# Antibody Fv design against a VapC family toxin

This site asks an antibody to satisfy different kinds of chemistry side by side. A polar, acidic stretch offers carboxylates and backbone groups, which need well-placed partners once water is displaced, while the adjoining helices present hydrocarbon surface that calls for a close fit. The target is a type II toxin-antitoxin system VapC family toxin from Candidatus Sysuiplasma superficiale. Every structure and outcome here is computed, with each effect judged from a modelled interface and nothing measured in the lab.

Target sequence: MVVLDTNVAINVLHGDSGVIDAINTYSEGSKLSITVVNQYELLRELITEGEQGRERLREFLSALIIHTLGEKEINCSAEIYQKLKERGKHVNEPDIIIAGIAMSNSERLLTSDRDFRPIKSSSPVWDRQIILP

Starting Fv: VH: DVQLQESGPSLVKPSQTLSLTCSVTGDSISGGLWSWIRKFPGNRLEYMGYVYKYIPNSYNPSLKSRISITRDTSKNQYYLDLNSVTTEDTATYYCANIVRDYWGQGTLVTVSA VL: DIVLTQSPATLSVTPGNSVSLSCRASQSVSTRLHWYQQKSHESPRLLIKAANTRASGIPSRFSGSGSGTDFTLSINSVETEDFGMYFCQQSSTAPHTFGGGTKLEIK

Co-folded model of the target and the binder:
Amino acid sequence: MVVLDTNVAINVLHGDSGVIDAINTYSEGSKLSITVVNQYELLRELITEGEQGRERLREFLSALIIHTLGEKEINCSAEIYQKLKERGKHVNEPDIIIAGIAMSNSERLLTSDRDFRPIKSSSPVWDRQIILP
Amino acid sequence: DVQLQESGPSLVKPSQTLSLTCSVTGDSISGGLWSWIRKFPGNRLEYMGYVYKYIPNSYNPSLKSRISITRDTSKNQYYLDLNSVTTEDTATYYCANIVRDYWGQGTLVTVSA
Amino acid sequence: DIVLTQSPATLSVTPGNSVSLSCRASQSVSTRLHWYQQKSHESPRLLIKAANTRASGIPSRFSGSGSGTDFTLSINSVETEDFGMYFCQQSSTAPHTFGGGTKLEIK
């Protein structure tokens, strides 16, 4: 499965054919997912978009697997945080948690947010699993 | 090695439903965004709409309540239904994945009594 | 809907000369504007994707520029095989839309 970061998901909702093609390439037909952190960010950013926007968001979310934040996800997020601290790198906490959820579920994270670069460079596994086109 | 082919009637009477099939080989339609486009006499192109798994179809507002685009992933086909056609719907119809530059050859559909 | 206005509607040019085709969007499409060529009796062909990136197999005499609302397709040293219709298309926001087209014809 592929986990979509918030900006990628927003572009899907807007029908961006280039983003959709990239997702199709990296997912190889497998089901798409987001984290509960991305779900919150989508609801926060899109709640003001009239009834048509809310309906599109509801249908989009109903088609996705939504990964929650449990013990394994928290432990992975803390590992990522510690690795960043050892390297003197700063990444905002929501991005650390998003990465922790994706990595603990052994899924690739598709993002356009360059703030994931420090996480990506902290481990060969994370480098391979965080896709930053 | 990806091929798209339109099939369906070349002549439709006014008020009928125009139904076309796009058959895709060499790639799966289960992912990506698969479209219908038409070219009118006079060479104007119109984007009619698309089908994609994760969001509701988006249609050109000028076609709003008349158009439906559906798919059958088990057959690797997707479909166009255009209701209540008039002579103004006479056009060459293309199926396409336009971002990949995959196009069918186009099929001319004439609407006349 | 995002309206794409192409100008001029027809452009007559002598082979060997250079031309520029304009596409203006009614609201920003960022860089999500694409250029297509369609010759008589052929399917459209992608020339430029994402405002400025040539598609595979497209000669270097074709180039694109612009972002936001104003976009230009340039053809340096027009060749006889370049005559036909040129369309811009936006994929920023559904419904996706095409411009009205520019016909490039021999002078």

Numbering runs sequentially along each chain. Each trial is compared with the baseline, the best design up to that point.

At the start, heavy-chain Y54 lies against target L32, F60, A63 and L64, and heavy-chain I55 against target V12 and L13. Heavy-chain L33 and Y52 meet target I20. Salt bridges join heavy-chain R100 to target D21 and light-chain R32 to target D16, while CDR-L3 hydrogen-bonds to the backbone of target H14 and G15.

## CDR-H3, CDR-L3 and the hydrophobic patch

Trial 1 combines heavy-chain G31→S, V99→N and R100→K with light-chain S91→G, and predicted binding is essentially unchanged. Heavy-chain K100 loses the arginine's hold on target D21 and T25, N99 trades packing for a hydrogen bond to the target S17 backbone, and S31 still only grazes target N24. Light-chain G91 now hydrogen-bonds to target S17 through its backbone. Gains and losses may cancel.

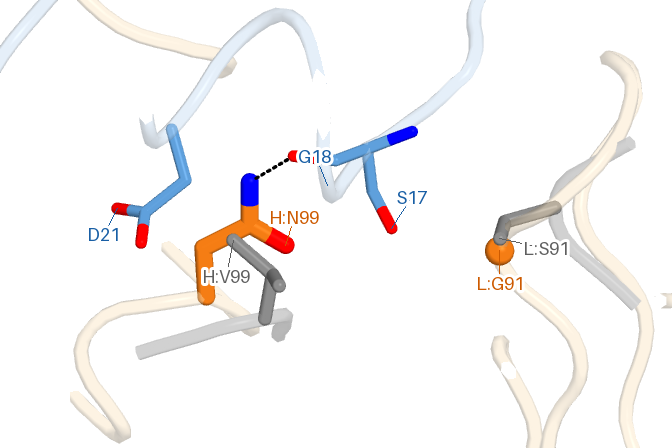
Heavy-chain V99→N and light-chain S91→G near target S17, G18 and D21, with old side chains in gray, new ones in orange and target residues in blue. Dashes in these pictures mark polar contacts in a single prediction; the text follows the consensus of the predictions, so the two can differ.

Trial 2, heavy-chain Y54→K with light-chain S92→N, gives a poorer predicted binder. The model cannot place this variant reliably, so its contacts are unknown. Light-chain S92 only brushed target H14, whereas the tyrosine covered the hydrophobic patch around target F60. Replacing that ring with a charge is the likelier cause, though the trial does not separate the substitutions.

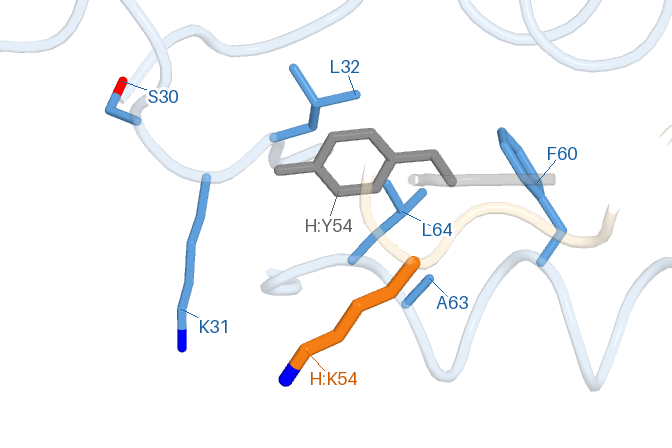
Heavy-chain Y54→K beside target L32, F60, A63 and L64.

With light-chain S91→T and S92→H, trial 3 is a better predicted binder. Both serines made only glancing contact. Light-chain T91 packs against target S17 and hydrogen-bonds to it through backbone and side chain, while H92 does the same kind of hydrogen bonding with target D16. The pair plausibly seats CDR-L3 more closely along this polar stretch, and both substitutions enter the baseline.

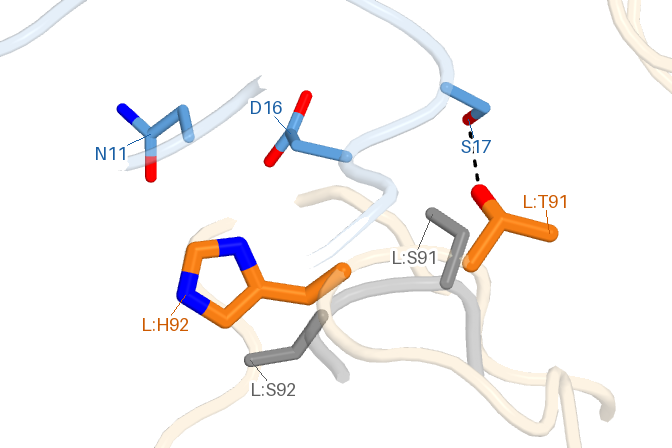
Light-chain S91→T and S92→H with target N11, D16 and S17.

## The heavy chain along the I20–T25 helix

Heavy-chain G31→T, in trial 4, makes no appreciable difference to predicted binding. The threonine hydrogen-bonds to target N24, which glycine scarcely reached. A bond at the rim may be worth little more than the bonds to water it replaces, and the baseline keeps glycine.

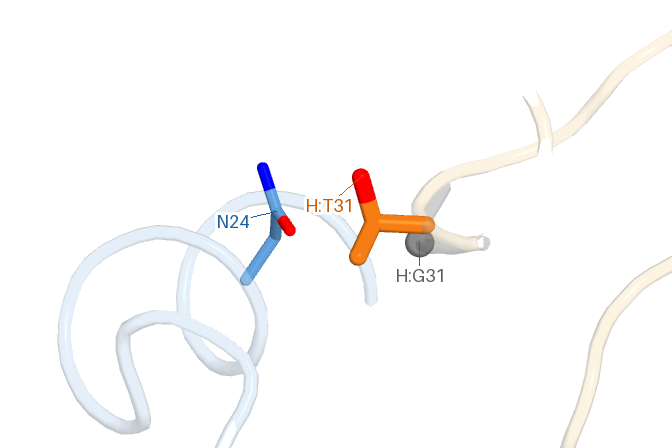
Heavy-chain G31→T next to target N24.

Trial 5 pairs heavy-chain Y52→K with R100→L and is a much poorer predicted binder. No dependable pose emerges. In the baseline, the tyrosine rests on target I20 and the arginine pairs with target D21. The variant would put a charge by a hydrocarbon and a hydrocarbon by a charge, and either mismatch could contribute.

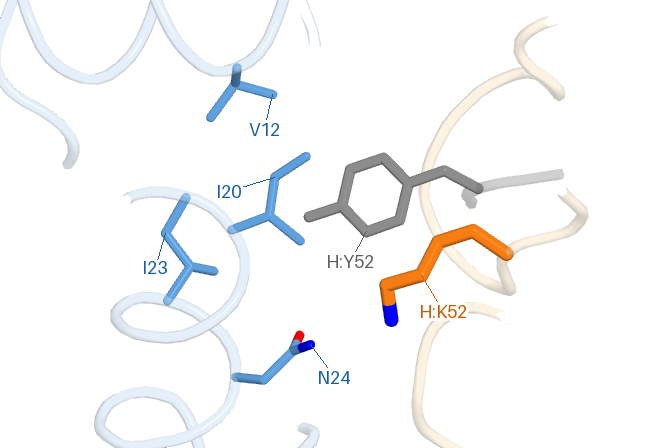
Heavy-chain Y52→K, laid onto the baseline's pose, with target V12, I20, I23 and N24.

## The light chain at target D16

In trial 6, light-chain H92→K yields a better predicted binder. The backbone hydrogen bond with target D16 stays, and the side-chain hydrogen bond becomes a salt bridge. Lysine is reliably positive where histidine is mostly neutral, which probably suits the carboxylate better. The baseline now carries light-chain K92.

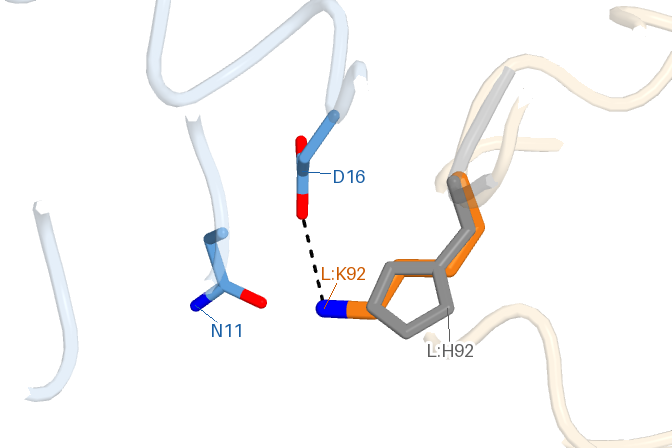
Light-chain H92→K with target N11 and D16.

Trial 7 makes light-chain K92→L, and the result is a poorer predicted binder. Leucine retains the backbone bond to target D16 but cannot form the salt bridge. New contacts from heavy-chain Y54 and R100 appear without making up the difference. Together with trial 6, this points to the value of positive charge here, and lysine stays.

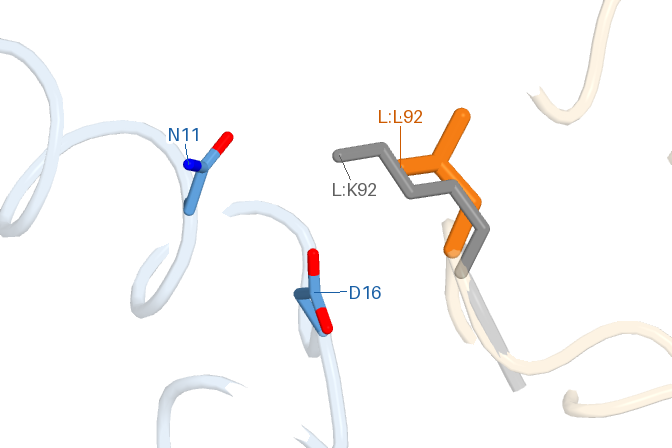
Light-chain K92→L with target N11 and D16.

## CDR-H2 and the contact at target S17

Heavy-chain Y54→S, I55→L and R100→Y join light-chain T91→N in trial 8, producing a far poorer predicted binder. The Fv shifts on the target. Heavy-chain S54 leaves the hydrophobic patch and hydrogen-bonds to target E59, L55 keeps only target V12, and Y100 reaches target G29 in place of the D21 salt bridge. Light-chain N91 moves from target S17 to D21 and T25. The new contacts apparently cannot replace the old, but no single substitution can be blamed.

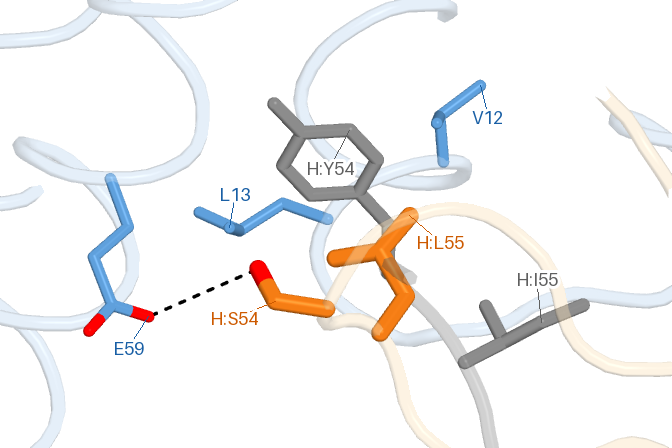
Heavy-chain Y54→S and I55→L with target V12, L13 and E59, the old binder laid onto the new pose.

Trial 9, heavy-chain G31→I with light-chain T91→N, is also a much poorer predicted binder. The isoleucine adds packing against target N24 and G29. The asparagine still packs on target S17 and bonds to it backbone to backbone, but loses the threonine's other hydrogen bonds there. These modest changes do not fully explain so large a drop. Light-chain N91 is suspect because trial 8 shares it, yet the bulk of heavy-chain I31 could also matter.

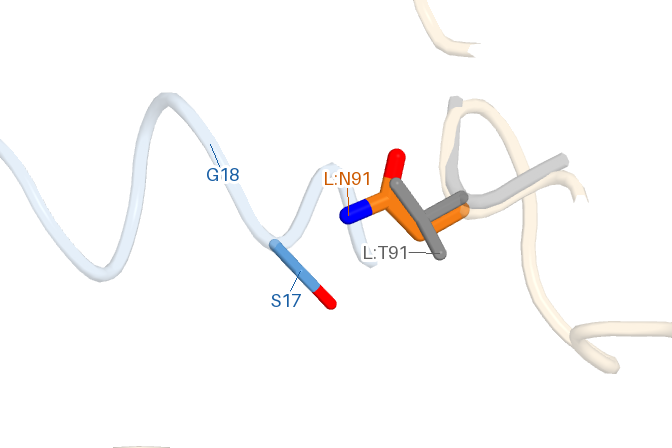
Light-chain T91→N beside target S17 and G18.

Heavy-chain I55→L alone, in trial 10, leaves predicted binding about level. Leucine covers target V12, L13 and F60 just as isoleucine does, so this spot seems to accept either shape, and the substitution is unlikely to explain trial 8 by itself. Isoleucine remains.

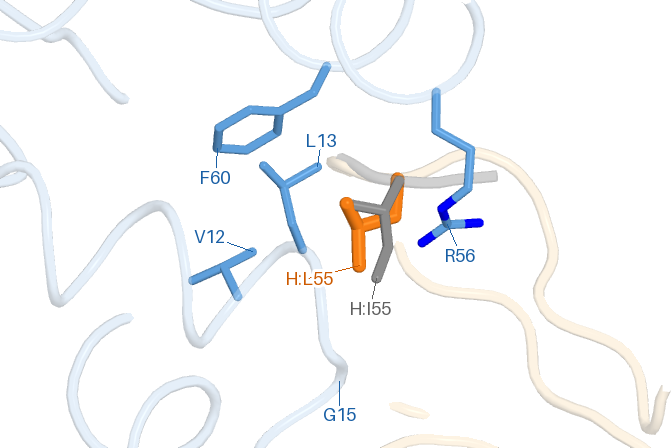
Heavy-chain I55→L among target V12, L13, G15, R56 and F60.

Trial 11 tests heavy-chain Y52→N and gives a comparable predicted binder. Asparagine all but loses contact with target I20, while neighbouring heavy-chain K53 and Y54 pick up contacts with target G29, I23 and S27, perhaps compensating. The ring therefore looks dispensable, which suggests that trial 5 suffered from the added charge, the lost arginine or both. The baseline keeps tyrosine.

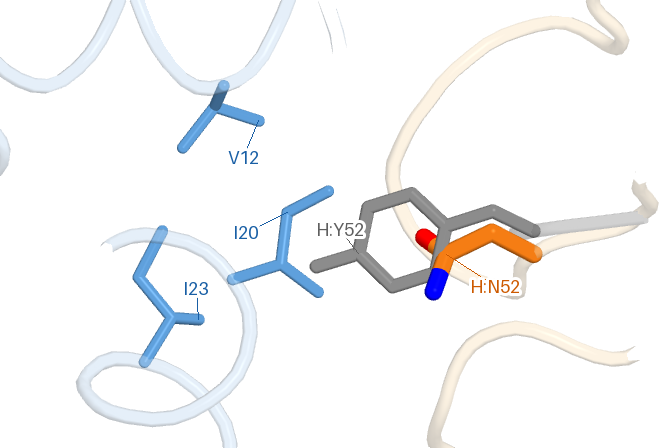
Heavy-chain Y52→N with target V12, I20 and I23.

## CDR-L3 and the heavy-chain loops around target H14–T25

Trial 12 brings together heavy-chain N57→P and light-chain T91→G, T93→K and A94→S, making a better predicted binder. Light-chain G91 gives up threonine's side-chain contacts with target S17 but keeps the backbone bonds. Light-chain S94 preserves the backbone bond to target H14, which K93, like the threonine before it, hardly touches. Heavy-chain P57 loses a faint contact with target R56, and R100 regains its hydrogen bond to target T25.

The contacts offer no clear explanation, although glycine and proline might alter loop shape favorably. All four substitutions pass into the baseline.

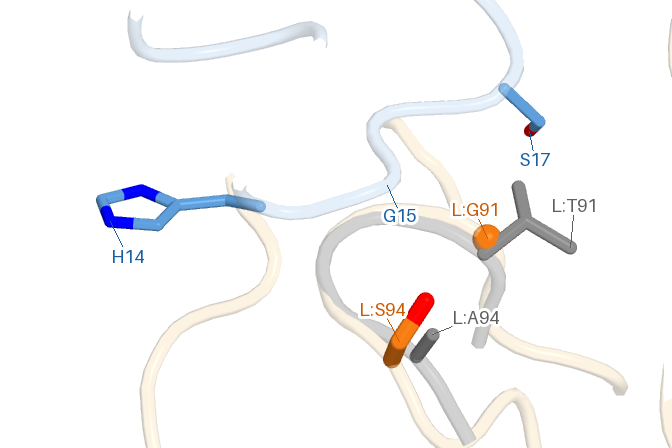
Light-chain T91→G and A94→S along target H14, G15 and S17.

Heavy-chain V99→N and R100→K return in trial 13, and the variant is a poorer predicted binder. Asparagine exchanges packing on target D21 for a bond to the target S17 backbone. Lysine keeps the D21 salt bridge but misses target T25, which arginine's broader guanidinium group can reach as well. Either change may be costly. In trial 1, the accompanying light-chain S91→G may have masked that cost.

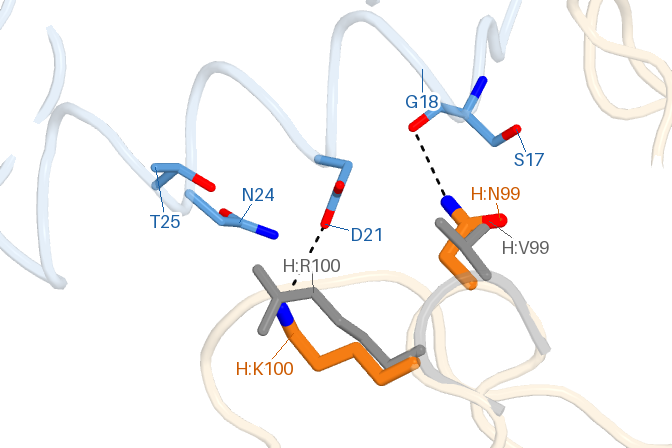
Heavy-chain V99→N and R100→K with target S17, G18, D21, N24 and T25.

Trial 14, heavy-chain K53→Q with I98→L, is neither a better nor a poorer predicted binder. Neither position makes lasting contact with the target before or after, which fits the lack of effect. The baseline stands.

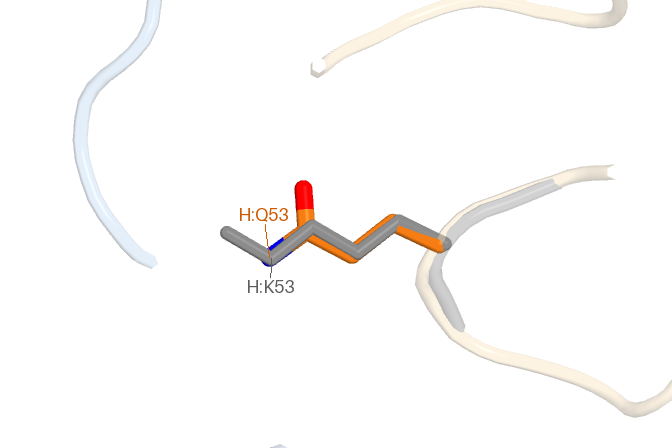
Heavy-chain K53→Q, with no target residue close enough to be drawn.

## The whole interface

The best design is that of trial 12, a far better predicted binder than the start, with an interface modelled at moderate confidence. It differs from the start by heavy-chain N57→P and light-chain S91→G, S92→K, T93→K and A94→S.

Final Fv: VH: DVQLQESGPSLVKPSQTLSLTCSVTGDSISGGLWSWIRKFPGNRLEYMGYVYKYIPPSYNPSLKSRISITRDTSKNQYYLDLNSVTTEDTATYYCANIVRDYWGQGTLVTVSA VL: DIVLTQSPATLSVTPGNSVSLSCRASQSVSTRLHWYQQKSHESPRLLIKAANTRASGIPSRFSGSGSGTDFTLSINSVETEDFGMYFCQQGKKSPHTFGGGTKLEIK

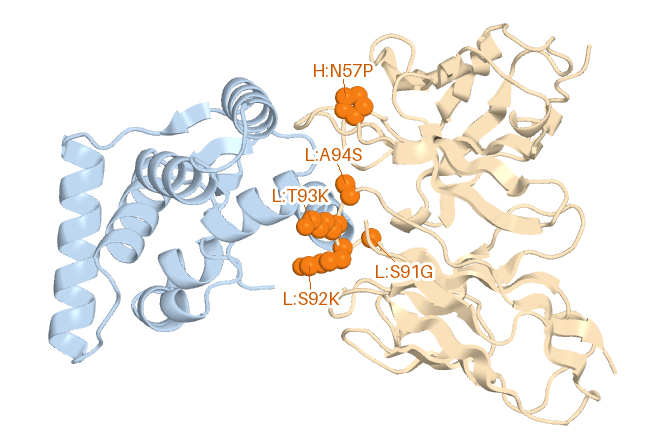
The final complex, with the target in pale blue, the binder in pale orange and side chains that differ from the start as orange spheres.

The predictions favor positive side chains facing the target's aspartates. Lysine at light-chain 92, the best-isolated gain, joins light-chain R32 at target D16. Heavy-chain R100 and light-chain K49 pair with target D21. They also favor a CDR-L3 whose backbone can follow target H14–S17, with glycine or threonine at light-chain 91.

On the hydrophobic side, the favored designs keep tyrosine at heavy-chain 54 over target L32, F60, A63 and L64, and isoleucine or leucine at heavy-chain 55. Heavy-chain 52 tolerates asparagine, and an extra hydrogen bond from heavy-chain 31 brings no predicted gain.

The predictions argue against leucine at light-chain 92. Less certainly, since these changes came only in combinations, they disfavor replacing heavy-chain Y54 or R100, placing lysine at heavy-chain 52, and using asparagine at light-chain 91.